Substitutions in a minibinder against an ABM domain-containing protein

The target is an ABM domain-containing protein from Rhodobacterales.

Target sequence: MTKTVVEVVTFKLNPGVSDADYVAASQKTESFIGAMRGFIDRRLSKGEDGTWMDYVVWADMTAAQDASAQFEQAECAADLMQMIDPKTLMMRHEHQMWTMSPASAMG

Starting binder sequence: SIAEALIAKLSPETKAKVEAIVKEMHEIQKDHLKAHPNMANLFKMALKGEVRKQLPKEVVKKSWKGIEALINKLANELLKKLFQ

In silico complex, binder last:
């Protein structure tokens, strides 16, 4: 049974929030999230329709759930959440079924 | 409880505004929340962000602990009904 869990968060920003301001606010969470048990990888992207995606890879579901509880209490996370239009916010956890990287592409 | 005491100190206007925001956001998000219960904590954080944005900054500075307690109470009541 694979344990790896992906957390997919999608949203649009509130009016008046610039891309650069949101990226800077996200970067302020780097050391906090990066120190969490089971953190593997995080990517932030913006689609052409203005929908952002915050994509986080966790070692298991417990790590993802513990991270949610810690994130809820962090001031840097609260600052970030004020920039998001809550009407558009969506989040789900998914099991990672397969992955590829430059090294694994040769095997 | 400490939370009830803090909530009781909020003005009627502040309570009404917080309730309106929480109800509106829950109505918009309820189908997604039902399908993805793990979003509950993030939903409560998003509510707090929206309330902080919409309330006067002086009210937020003075009363945030009570406001936060009220948000948690209202959101937890709505989520409990949703997941029954």
């Amino acid at each position: 049974m694979t344990k790896t869990v992906v957390e997919v968060v999608t949203f649009k920003l509130n009016p008046g929030v610039s891309d650069a301001d949101y990226v800077a606010a996200s970067q302020k969470t780097e050391s906090f999230i990066g120190a969490m048990r089971g953190f593997i990888d995080r990517r932030l992207s913006k689609g052409e329709d203005g929908t952002w995606m915050d994509y986080v890879v966790w070692a298991d579901m417990t790590a993802a759930q513990d991270a949610s509880a810690q994130f809820e209490q962090a001031e840097c996370a609260a600052d970030l959440m004020q920039m998001i239009d809550p009407k558009t916010l969506m989040m789900r956890h998914e099991h990672q079924m397969w992955t590829m990287s430059p090294a694994s592409a040769m095997g | 409880s400490i939370a009830e005491a803090l909530i009781a100190k909020l003005s009627p206007e502040t309570k009404a505004k917080v309730e309106a925001i929480v109800k509106e956001m829950h109505e918009i998000q309820k189908d997604h929340l039902k399908a993805h219960p793990n979003m509950a904590n993030l939903f409560k954080m998003a509510l707090k962000g929206e309330v902080r944005k919409q309330l006067p900054k002086e009210v937020v500075k003075k009363s945030w602990k009570g406001i936060e307690a009220l948000i948690n109470k209202l959101a937890n009541e709505l989520l409990k009904k949703l997941f029954q």

All structures and binding effects described here are computed, and none has been measured.

Problem: The starting binder is the first baseline for comparison. What does the substitution K53N, in its third helix, do?

Solution: Predicted affinity rises. The lysine only grazes target N14, whereas the shorter asparagine lies against target Q82 and hydrogen bonds to both its side chain and its backbone. An amide can both donate and accept hydrogen bonds, which probably makes it a good partner for this glutamine. K53N joins the baseline.

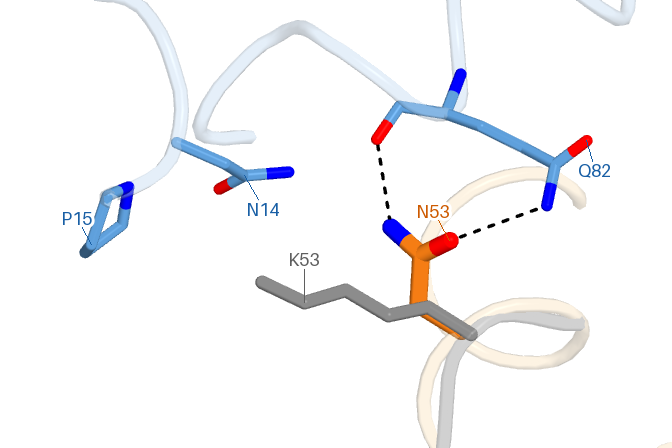
K53N with target N14, P15 and Q82, showing the old side chain in gray, the new one in orange and target residues in blue. Throughout, dashed lines are the polar contacts of just the one model drawn; the text goes by what most predictions agree on, which may be fewer bonds.

Problem: How does the design fare with N41H, also in helix 3 of the binder?

Solution: The modelled interaction gets stronger. Asparagine scarcely reaches target S68, A69 and E72, while histidine settles against them and hydrogen bonds to E72. The larger polar ring seems to close a gap beside this target helix. Nearby, binder N38 gains contact with target Q65, and binder K44 with target E72. N41H is carried forward.

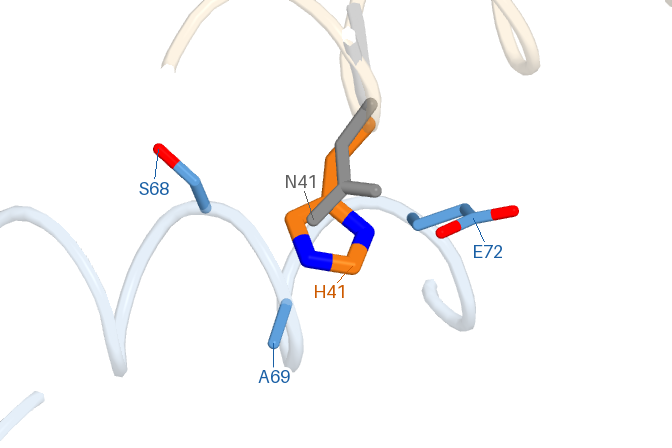
N41H with target S68, A69 and E72.

Problem: What happens when M39Y/K48N/G49L are made together in helix 3?

Solution: Computed binding goes down. Tyrosine keeps the methionine's contacts with target L89, M90 and M91 and adds a hydrogen bond to the L89 backbone. Leucine at 49 leans on target M81, Q82 and P86, where glycine offers almost nothing. Asparagine at 48, however, gives up the lysine's salt bridge to target E72.

Elsewhere, binder E50 gains a salt bridge with target K87 but comes near the like charge of target D85. Binder N38, H41 and L42 lose their packing against target Q65, A69 and V9, respectively. The missing bridge to E72 is a plausible cause, but this design cannot separate the substitutions. None is kept.

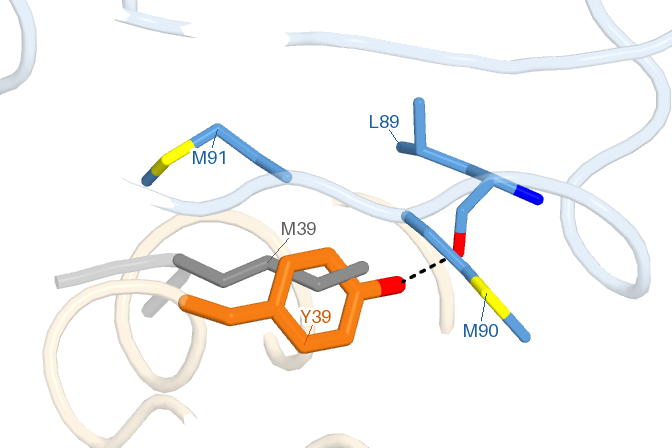
M39Y with target L89, M90 and M91.

Problem: What is the effect of H32I, in the binder's second helix?

Solution: Predicted binding is reduced. Both residues rest on target M90, but histidine also hydrogen bonds to the backbone of target M91. The hydrocarbon side chain of isoleucine cannot, which suggests that this target strand needs a polar partner as well as a surface to lie against. The baseline keeps H32.

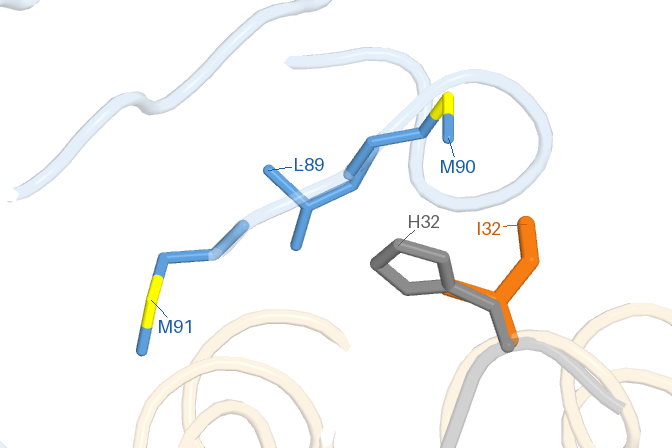
H32I with target L89, M90 and M91.

Problem: N38Y places an aromatic ring near the start of helix 3. How does the design respond?

Solution: Predicted affinity falls. Asparagine touches and hydrogen bonds to target Q65 and H93. Tyrosine retains only the contact with Q65, without a hydrogen bond, and the salt bridge from binder K48 to target E72 also disappears. The ring is probably too long to put its hydroxyl where the compact amide sits. N38 stays.

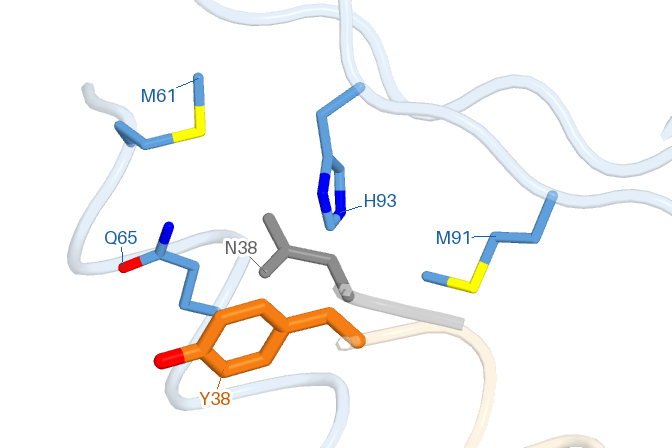
N38Y with target M61, Q65, M91 and H93.

Problem: What follows from L42R, which adds a positive charge to helix 3?

Solution: Predicted binding is essentially unchanged. Leucine nestles among the nonpolar target residues V9, M81, L89 and M91. Arginine lies along target F71 and M91 and forms a salt bridge with target E7. The new charge pair may repay the lost hydrophobic contact, but there is no net gain, and the baseline retains L42.

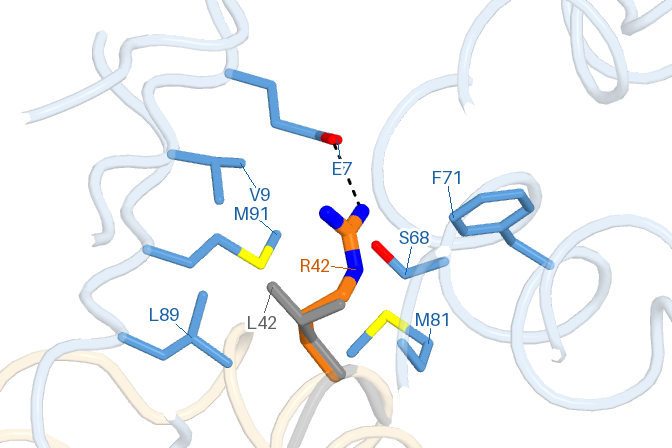
L42R with target E7, V9, S68, F71, M81, L89 and M91.

Problem: How does N53S, in helix 3, compare with the baseline?

Solution: Computed binding goes down sharply. Asparagine's hydrogen bonds and contact with target Q82 vanish, and serine finds no lasting partner. Binder M45 and A46 pick up contacts with target A77 and P86, respectively, while binder N38 stops packing against target Q65. Since both lysine and serine do worse than asparagine, the site seems to need a particular reach and geometry, beyond mere polarity. N53 remains.

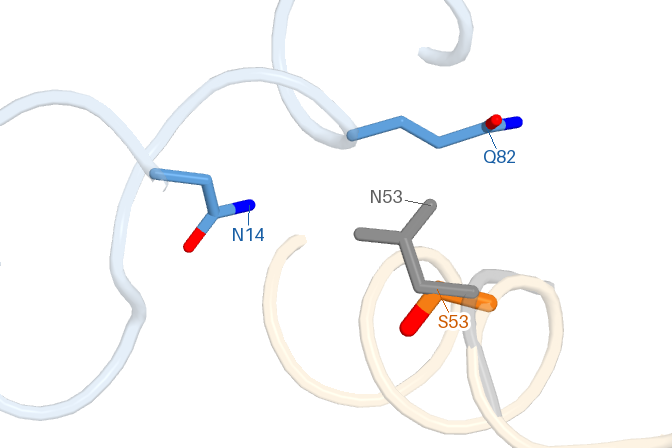
N53S with target N14 and Q82.

Problem: What does K48V do as a single substitution in helix 3?

Solution: The modelled interaction gets much weaker. Lysine forms a salt bridge with target E72, whereas the short, uncharged valine makes no stable contact with the target. Binder K44 also loses its packing against E72, and binder N38 its hydrogen bond to target Q65. New contacts from binder Q29, L42 and M45 do not compensate. Both designs that replace K48 lose its bridge and fare worse, so this charge pair is probably important. K48 is retained.

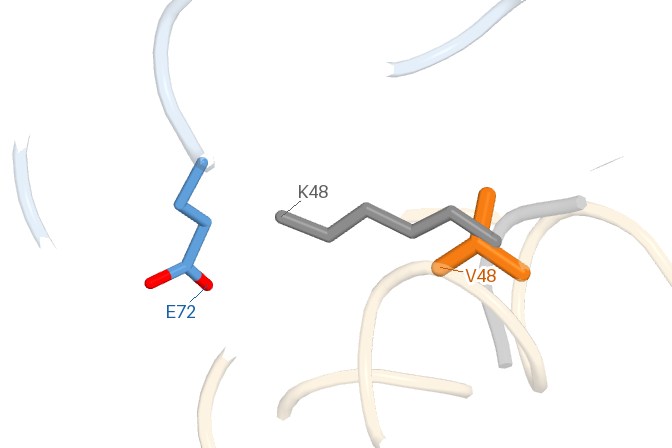
K48V with target E72.

Problem: How does the design fare with H32R in helix 2?

Solution: Predicted affinity holds about level. Arginine still rests on target M90, and it trades histidine's hydrogen bond to the target M91 backbone for bonds to the backbone of target K87 and L89. Set beside H32I, this suggests that bonding to this stretch of backbone matters more than the exact partner. The baseline stays as it is.

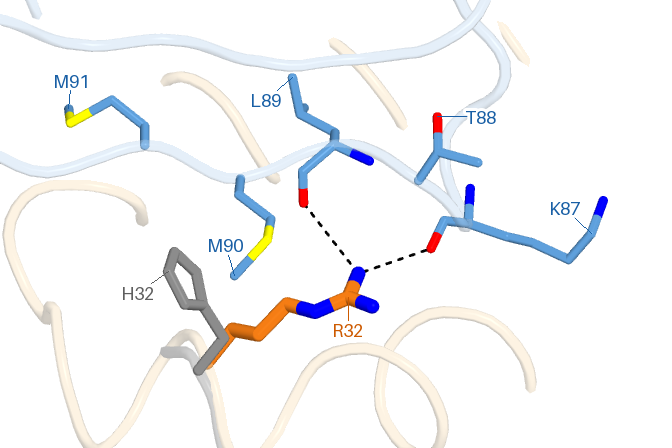
H32R with target K87, T88, L89, M90 and M91.

Problem: A3P/M25L/H26F alters binder position 3 in helix 1 and positions 25 and 26 in helix 2. What is the result?

Solution: Predicted binding is improved. Leucine at 25 touches target P86 and K87 just as methionine does, and positions 3 and 26 have no persistent target contact before or after. The contacts therefore do not explain the gain. A subtler fit or an effect on the binder's own fold is possible, but no single substitution can take the credit. All three enter the baseline.

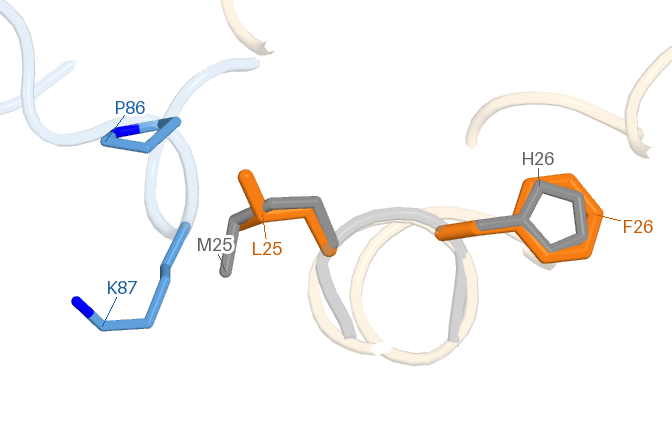
M25L and H26F with target P86 and K87.

Problem: What comes of M39V, in helix 3?

Solution: The modelled interaction gets weaker. The long, flexible methionine spans target L89, M90 and M91, while valine reaches only M91. Binder L42 also loses touch with target V9. Hydrophobic character alone appears insufficient here, since a short, branched side chain covers less of the target strand. M39 is kept.

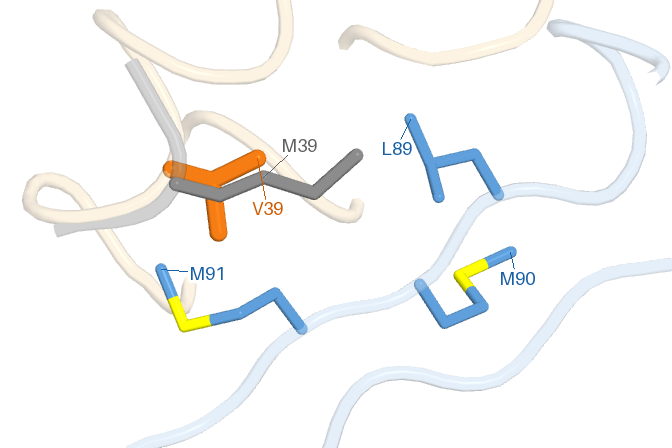
M39V with target L89, M90 and M91.

Problem: Does I28L, in helix 2, change the prediction?

Solution: Computed binding stays about the same. Both isomers sit against target K87. They are alike in size and hydrophobicity, and the contact seems indifferent to where the side chain branches. The baseline keeps I28.

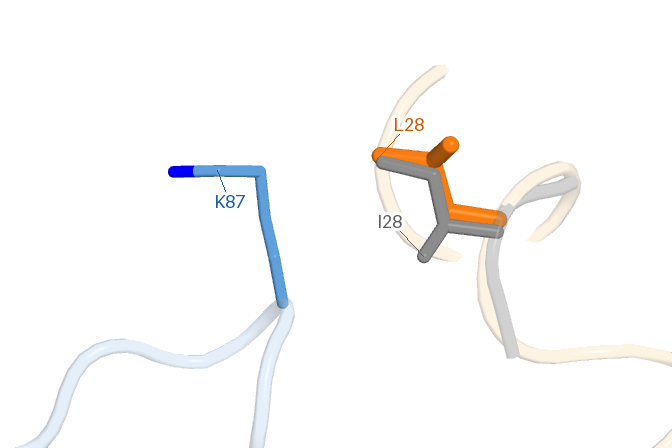
I28L with target K87.

Problem: What happens when E50D shortens an acidic side chain in helix 3?

Solution: There is no clear change in predicted affinity. Aspartate touches target P86 as glutamate does and carries the same charge, so the extra length apparently adds little. E50 remains.

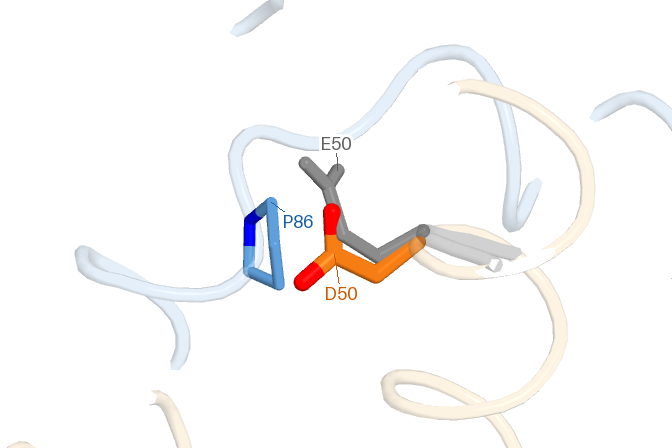
E50D with target P86.

Problem: How does the design respond to K44R, in helix 3?

Solution: The modelled interaction is about as strong as before. Arginine reproduces the lysine's contact and salt bridge with target E72. Either long, positive side chain seems to suit this acidic partner, and the baseline retains K44.

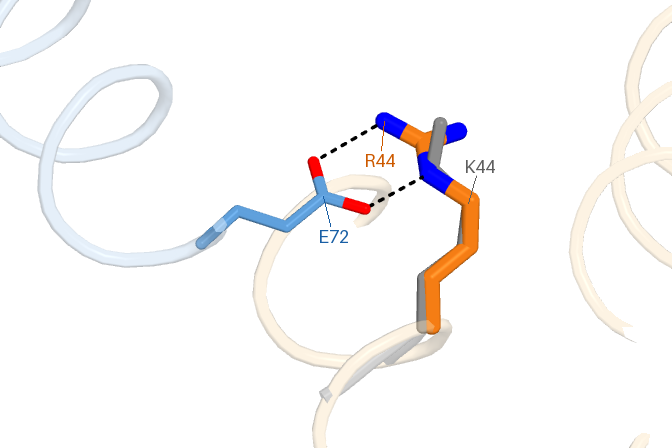
K44R with target E72.

Problem: What does H32W, a larger ring in helix 2, do?

Solution: Predicted binding is more or less unchanged. Tryptophan preserves the contact with target M90 and the hydrogen bond to the target M91 backbone, and it also spreads over target M91 and R92. The added surface brings no evident benefit. Histidine, arginine and tryptophan all have a side-chain NH donor that isoleucine lacks, which supports the inference that backbone hydrogen bonding is what counts here. H32 stays.

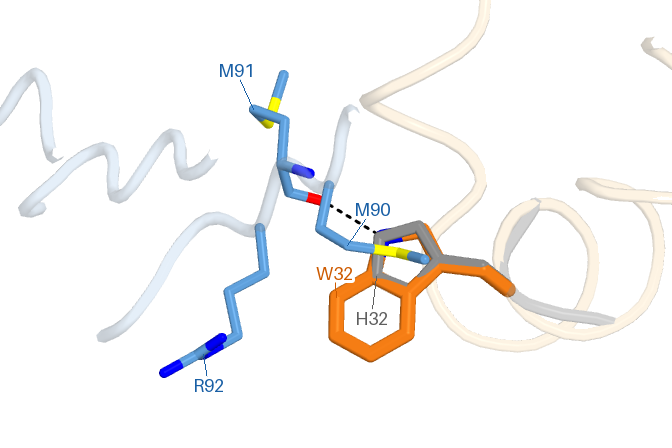
H32W with target M90, M91 and R92.

Problem: What is the effect of L25Y, in helix 2?

Solution: Predicted affinity falls steeply. Tyrosine meets the same target residues as leucine, P86 and K87. In helix 3, binder L42 exchanges target L89 for F71, while binder M45 and A46 gain contacts with target A77 and P86, respectively. The bulky ring may shift how the binder sits, though the contacts alone do not account for so large a loss. L25 is kept.

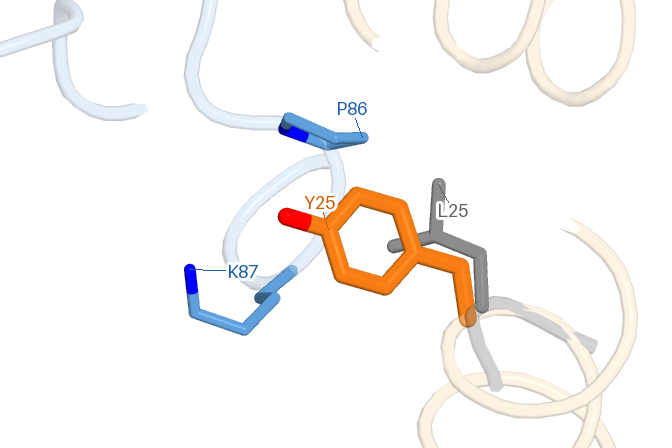
L25Y with target P86 and K87.

The best design overall carries A3P/M25L/H26F/N41H/K53N. Its computed binding is far stronger than that of the starting binder, and its interface is predicted with confidence.

Final binder sequence: SIPEALIAKLSPETKAKVEAIVKELFEIQKDHLKAHPNMAHLFKMALKGEVRNQLPKEVVKKSWKGIEALINKLANELLKKLFQ

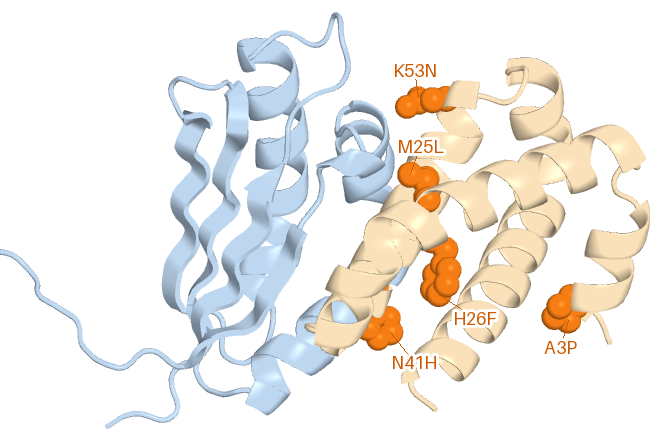
The whole final complex, with the target in pale blue, the binder in pale orange and side chains that differ from the start as orange spheres.

Against this target's helices, the predictions favor well-matched polar side chains on binder helix 3. Asparagine at 53 engages target Q82, and asparagine at 38 engages target Q65 and H93. Target E72 is met by histidine at 41, lysine at 48, and lysine or arginine at 44. For the nonpolar patch around target M81, L89 and M91, the predictions favor a long methionine at binder position 39, alongside leucine at 42, where an arginine that reaches target E7 does about as well.

On binder helix 2, they favor a side chain at 32 that can hydrogen bond to the target backbone, and medium-sized aliphatic residues at 25 and 28 near target P86 and K87. Binder Q29, H36, M45 and R52 also line the interface, but their preferences are untested, while position 50 accepts either acidic residue.

The changes to avoid, by these predictions, are tyrosine at binder position 25 or 38, isoleucine at 32, valine at 39, serine or lysine at 53, and removal of the positive charge at 48.